The target is a RelE/ParE family toxin from a type II toxin-antitoxin system of Chitinophagaceae, and the binder is an antibody Fv.

Target sequence: MIVRWSKRAQSELQLAYDYIKLDSSQNAEKVKDKLISRTETLAAFPEIYPLDKYKINNRGRYRAFVLYHYRISYKVMKDAVLIVRLRHTSMSPLSY

Starting antibody: VH: EVQLVESGGGLVKPGGSLKLSCAASGFTIDEYFMSWVRQTPEKRLEWVAMIFQDTGKEYYPDSVKGRFTISRDNAKNTLYLQMSSLRSEDTAMYYCARGSVLKGIQYWGQGTLVTVSA VL: DIQMTQSPASQSASLGESVTITCLASQTVQKFFAWYQQKPGKSPQLLIYAADKLADGVPSRFSGSGSGTKFSFKISSLQAEDFVSYYCQQIYNSSITFGGGTKLEIK

Here is the predicted structure of the unmutated complex.
């Protein structure tokens, strides 16, 4: 099982990185690395986090976790985990 | 400095119970993937419990499921292993361990010996 | 459960030689794989993680390779302190499994 990032999630990670970098380049790298590392563990433990309550019509495949005030949403597929969203917890959740 | 100190091992009869403790220092235990690993007299290493840092979700192998319970007390920074219905094959050195899925088990305690004998 | 078959169970070698230890997993574990050293009377110590990455402070004479189901661990130019026990380990499919171990003995 591999971990893949959607285009939207990649862009949202870059936005989070850029925002943190305004305050500290070292902290921006640390947070980015921790977020990426946590998503990589999902290949071994895809169902460790609860079902995503913000996913419309969730049929049991979408899950989410929070790390460093970012909510990361992902879809569990047969051979992959797809990272679909990454948003700061202070932002309104968006449907997806 | 990261330290893990196990205690609570000893001699117990089959069918008995025992609670192991692991005092952690140098880090906060609910921020890390924590586990118990045992080493049998035959020198085999066997994982017996793990607890995930943020969800607290617990995982057990079939050999101990229903008999062993991992838990933590974040206020005391202490990990526990409650063992019940003990069998002779549970005789082992029990290690407290901190690691991650990606980077393996980086820190091990010194172990506490559990002997299950009539 | 994922079974780990580690071979050989024991190996004799001389100082300065190289040895290779192999582990087979009963199903793919991708690169969620580690190697440990254990000295007599001590707890295990991590050498290799993610199949091929050296843990901090581990000498470069240690190396790992493989992915999926077949993994190899190599010690080049054996030192006296290397004649101890080694274990492979997977962490995949919500479980941890260790190989049976390899005891390395000096000729």

The site spanned a helical stretch of the toxin from K34 to A44, the loop from F45 to P50, a strand segment around V66, and the N-terminus. Residues are numbered sequentially along each chain, not by an antibody scheme. All structures and binding outcomes described here were computed, not measured experimentally.

## Heavy-chain V101I and light-chain F32I

Heavy-chain V101 rested against toxin T41 and F45, and light-chain F32 against toxin A43 and A44. Replacing both with isoleucine was predicted to weaken binding. No reliable pose emerged, so contacts could not explain the loss, and the starting antibody remained the parent sequence.

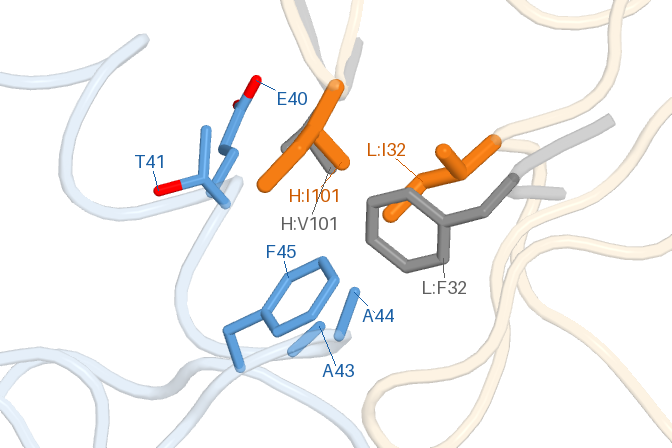
Heavy-chain V101I and light-chain F32I near toxin T41, A44 and F45, with old side chains gray, new ones orange and toxin residues blue. In every panel, a dashed line is a polar contact in that particular model; the text follows the consensus of the predictions, so the two can differ.

## Light-chain S94Y

Light-chain S94, in CDR-L3, touched toxin F45. With tyrosine there, predicted affinity increased, and the mutant became the parent sequence. Y94 kept the F45 contact and hydrogen-bonded to the toxin's E47 backbone, suggesting that its length brought a polar group within reach of the loop.

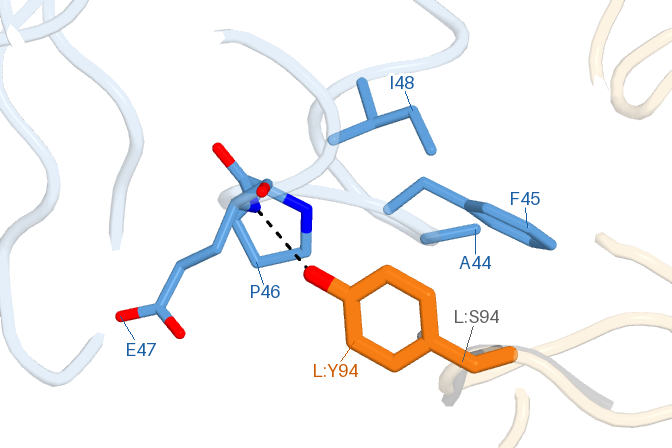
Light-chain S94Y beside toxin F45, P46 and E47.

## Heavy-chain D54T and light-chain Y94F

Heavy-chain D54 formed a salt bridge with toxin R38 and both touched and hydrogen-bonded to toxin Y49, while light-chain Y94 engaged the F45 loop. D54T with Y94F was predicted to be severely damaging and was discarded. The pose was uncertain; losing the charge, the tyrosine hydroxyl or both may have been responsible.

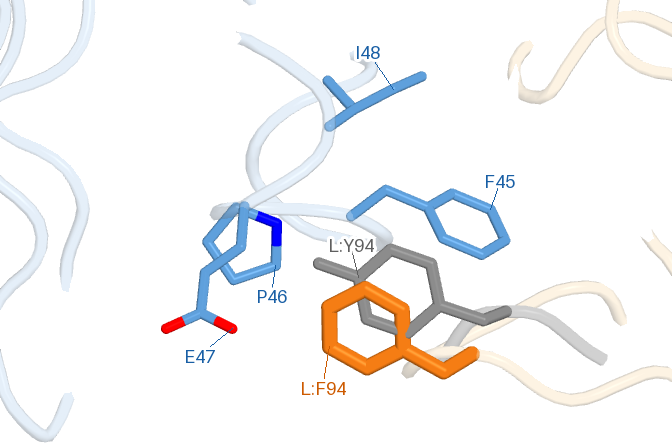
Light-chain Y94F near toxin F45 and E47.

## Heavy-chain L102M and light-chain Y94M

Methionine replaced both heavy-chain L102, which lay against toxin E40, and light-chain Y94, the partner of toxin F45 and E47. The mutant was far less likely to bind, by the model, and was dropped. It could not be placed reliably, although M94 would lack a side-chain group suited to hydrogen-bonding with the loop.

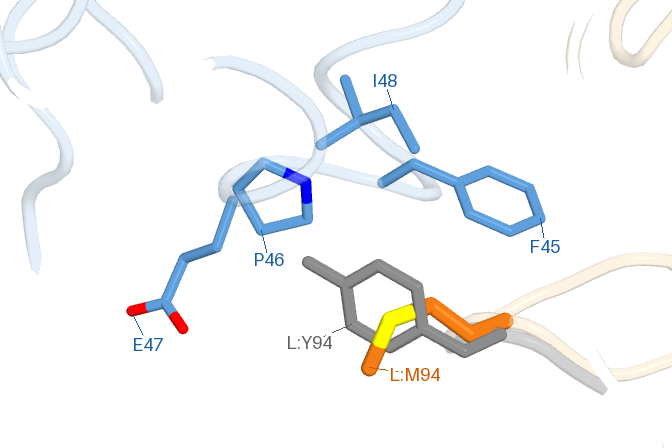
Light-chain Y94M near toxin F45, P46 and E47.

## Heavy-chain F52I and V101Y

In the parent sequence, heavy-chain F52 contacted toxin I48 and Y49, and V101 contacted toxin T41 and F45. Combining F52I with V101Y was predicted to impair binding greatly, so neither was kept. Without a dependable pose, lost aromatic surface at 52 and crowding at 101 remained only possible explanations.

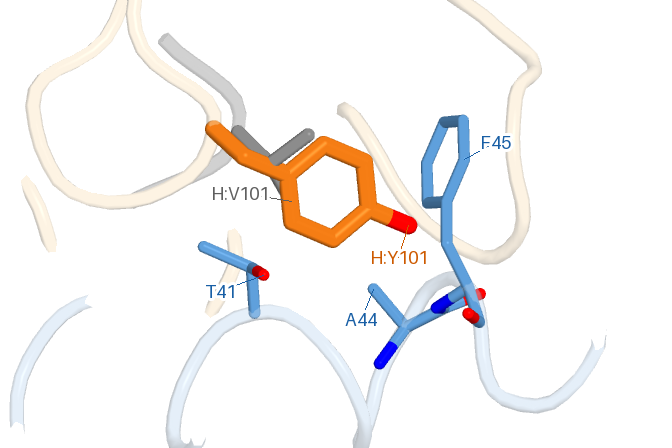
Heavy-chain V101Y laid onto the earlier design's pose, beside toxin T41, A44 and F45.

## Heavy-chain Y32P and V101I

Y32P altered a heavy-chain CDR-H1 residue with no stable toxin contact, and V101I enlarged the side chain facing toxin T41 and F45. The pair was predicted to strengthen binding and was carried forward.

I101 retained valine's partners, and P32 only grazed toxin R38. Nearby, heavy-chain I29 gained a backbone hydrogen bond to R38 and packing with toxin Y68, while heavy-chain D30 reached toxin K34. Proline may have reshaped CDR-H1, though neither replacement was isolated. The result also cast suspicion on F32I in the first mutant.

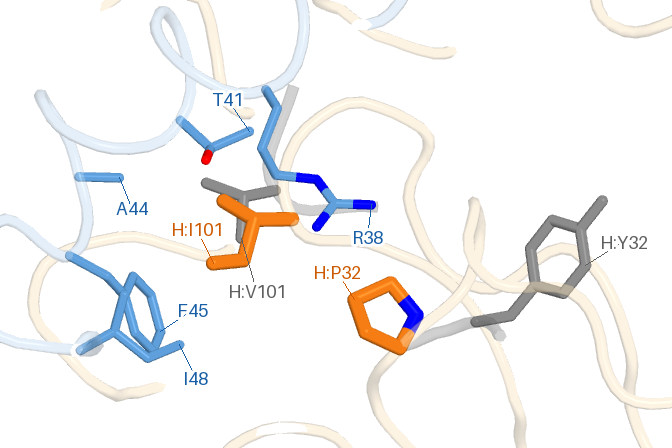
Heavy-chain Y32P and V101I with toxin R38, T41 and F45.

## Heavy-chain P32I and L102M

Heavy-chain P32, at the fringe of toxin R38, became isoleucine, and L102, now against toxin S37, became methionine. These replacements were predicted to be tolerated without a clear gain, and the parent sequence stood. M102 met toxin T41, and I32 had no lasting contact. The recent heavy-chain I29 and D30 contacts vanished, but a salt bridge from heavy-chain E31 to toxin R38 perhaps compensated.

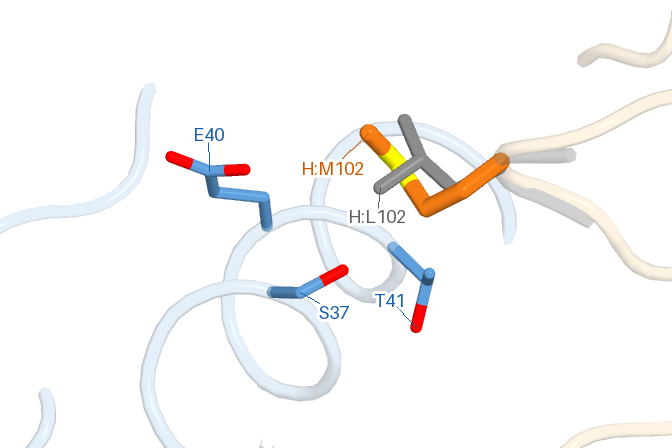
Heavy-chain L102M beside toxin S37, E40 and T41.

## Heavy-chain T28S and T55Y

T28S affected a heavy-chain residue without persistent toxin contacts, and T55Y one that touched toxin I48 and Y49. Together they were predicted to improve binding, giving a new parent sequence. S28 remained unengaged, whereas Y55 lay against toxin Y49, P50 and F65 and hydrogen-bonded to the V66 backbone. This reach from loop to strand plausibly helped, although T28S could also have contributed.

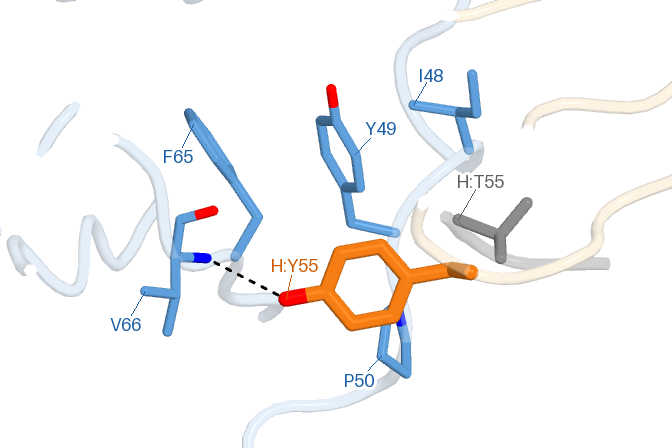
Heavy-chain T55Y among toxin Y49, P50, F65 and V66.

## Heavy-chain D54G

D54G removed the heavy-chain carboxylate paired with toxin R38. Predicted affinity decreased, and aspartate was retained. G54 made no stable contact, and heavy-chain I29 lost its hold on toxin R38 and Y68. This single replacement suggested that the charge pair mattered, consistent with the mutant containing D54T.

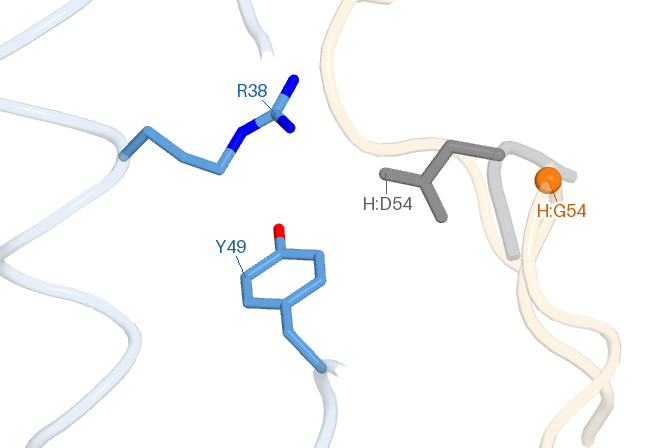
Heavy-chain D54G near toxin R38 and Y49.

## Light-chain Q30Y and Y94N

Light-chain Q30 hydrogen-bonded to the toxin's M1 backbone, while Y94 lay along toxin F45, P46 and E47 and bonded to the E47 backbone. Q30Y with Y94N left predicted affinity essentially unchanged and was not adopted. Y30 preserved the M1 bond and added packing there. N94 still touched F45 and exchanged the E47 bond for a backbone-to-backbone bond with toxin A44, apparently a workable alternative.

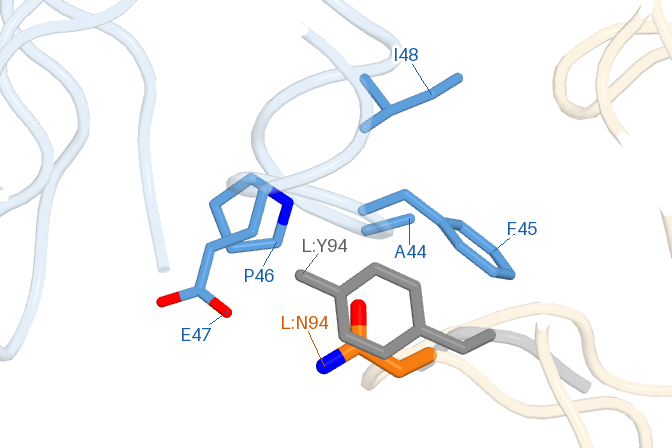
Light-chain Y94N beside toxin A44, F45 and E47.

## Heavy-chain F52Y and light-chain S95A

Heavy-chain F52, against toxin F45 and I48, became tyrosine, and light-chain S95, which just brushed F45, became alanine. By the model, this mutant was less likely to bind, and it was set aside. A95 stayed peripheral. Y52 hydrogen-bonded to toxin Y49 but left F45, and heavy-chain Y55 lost toxin F65 and V66. The new bond may have cost more than it supplied.

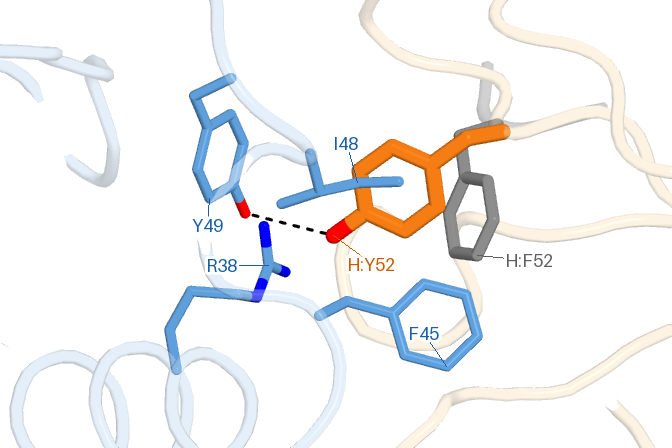
Heavy-chain F52Y with toxin F45, I48 and Y49.

## Light-chain N93S

The backbone of light-chain N93 hydrogen-bonded to that of toxin A44. N93S alone was predicted to weaken binding sharply, so asparagine stayed. S93 made the same bond, leaving the loss unexplained by contacts; the asparagine side chain may have supported the shape of CDR-L3.

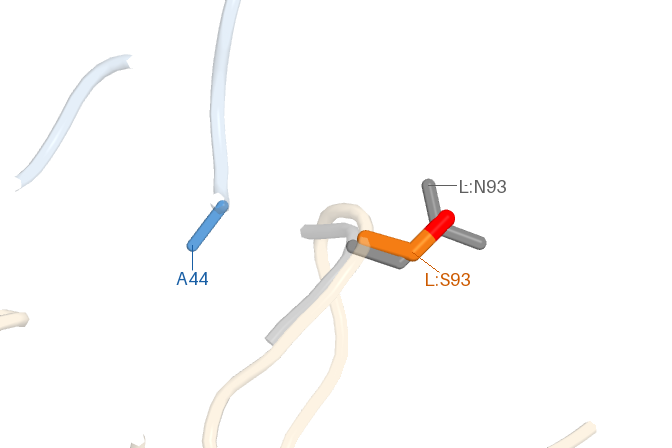
Light-chain N93S next to toxin A44.

## Heavy-chain Y59H and light-chain I91Y

Both heavy-chain Y59 and light-chain I91 abutted toxin F45. Y59H with I91Y was predicted to be highly damaging and was rejected. No trustworthy pose was obtained, but a smaller, more polar ring on one side and added bulk on the other could have spoiled the fit around F45.

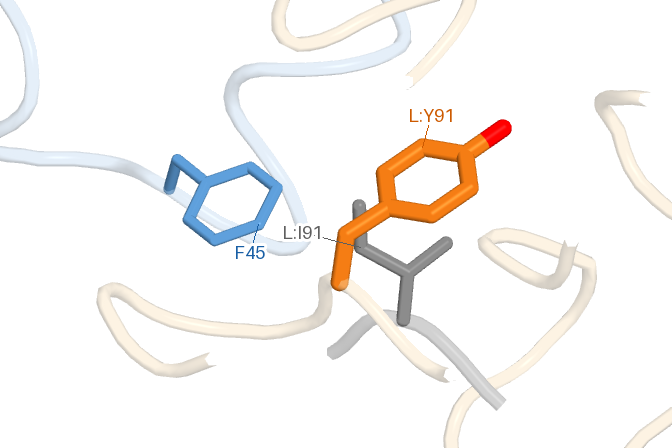
Light-chain I91Y near toxin F45.

## Heavy-chain F33M and light-chain Y94N

F33M changed a heavy-chain residue with no regular toxin contact, and Y94N again replaced the light-chain tyrosine lying along toxin F45 to E47. This combination was predicted to be advantageous and became the parent sequence.

N94 again touched F45 and bonded to the toxin's A44 backbone, light-chain Y92 regained its bond to toxin M1, and M33 remained unengaged. Similar contacts had brought no gain alongside Q30Y, so either F33M helped indirectly or Q30Y had masked a benefit.

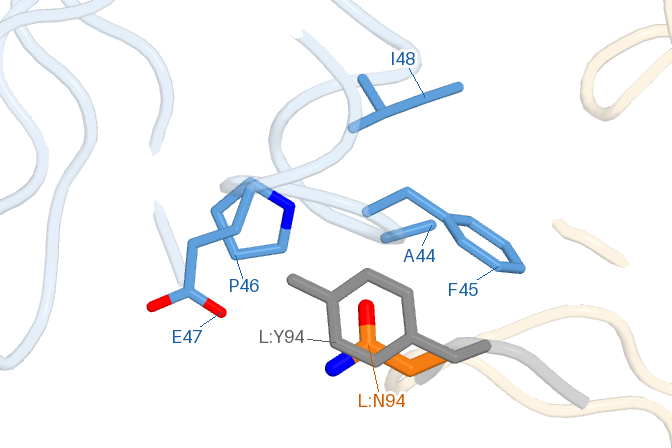
Light-chain Y94N against toxin A44, F45 and P46.

## Heavy-chain I101T and light-chain F32W

Threonine replaced heavy-chain I101, which met toxin T41 and F45, and tryptophan replaced light-chain F32, which covered toxin T41, A43 and A44. Predicted affinity decreased steeply, and the parent sequence was kept. T101 retained its neighbours and hydrogen-bonded to T41, while W32 shifted to toxin E40 and A43, and heavy-chain Y55 lost the strand. Polarity beside F45, a larger ring against the helix, or both may have disturbed the fit.

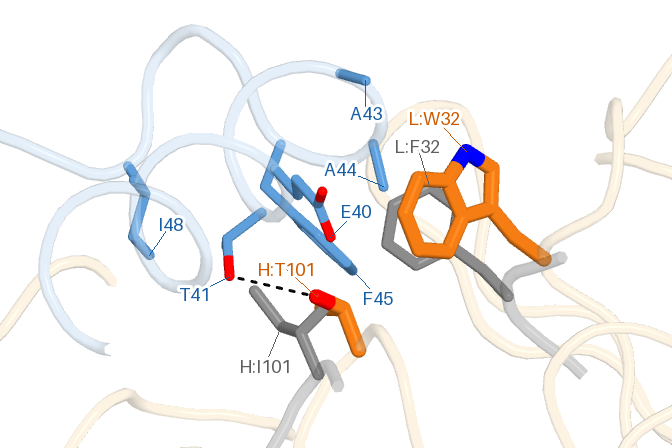
Heavy-chain I101T and light-chain F32W near toxin E40, T41, A43 and F45.

## The resulting design

The best design carried heavy-chain T28S, Y32P, F33M, T55Y and V101I, with light-chain S94N. It was predicted to bind far better than the starting antibody, with a confidently modelled interface.

Final antibody: VH: EVQLVESGGGLVKPGGSLKLSCAASGFSIDEPMMSWVRQTPEKRLEWVAMIFQDYGKEYYPDSVKGRFTISRDNAKNTLYLQMSSLRSEDTAMYYCARGSILKGIQYWGQGTLVTVSA VL: DIQMTQSPASQSASLGESVTITCLASQTVQKFFAWYQQKPGKSPQLLIYAADKLADGVPSRFSGSGSGTKFSFKISSLQAEDFVSYYCQQIYNNSITFGGGTKLEIK

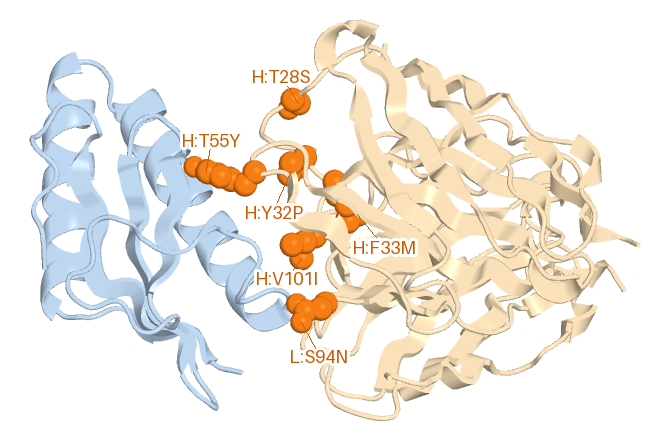
The final complex, with the toxin pale blue, the antibody pale orange and side chains that differ from the start as orange spheres.

The predictions favored a nonpolar enclosure for toxin F45, built from heavy-chain M50, F52, Y59 and I101 and light-chain I91. They also favored an acidic heavy-chain residue 54 opposite toxin R38, and a tyrosine at heavy-chain 55 reaching toxin P50, F65 and V66. In the best design, CDR-H1 added I29 against toxin L67 and Y68 and a salt bridge from D30 to toxin K34. On the light chain, the preferred residues were phenylalanine at 32 over the toxin helix, asparagine at 93, and asparagine or tyrosine at 94, both associated with hydrogen bonds to the toxin backbone.

The clearest changes to avoid, by the model, were removing heavy-chain D54 and replacing light-chain N93 with serine. Paired replacements argued more tentatively against tyrosine or threonine at heavy-chain 101, tyrosine at light-chain 91, substitutes for heavy-chain F52 or light-chain F32, and nonpolar residues at light-chain 94. Added hydrogen bonds were not favored when existing packing was lost with them.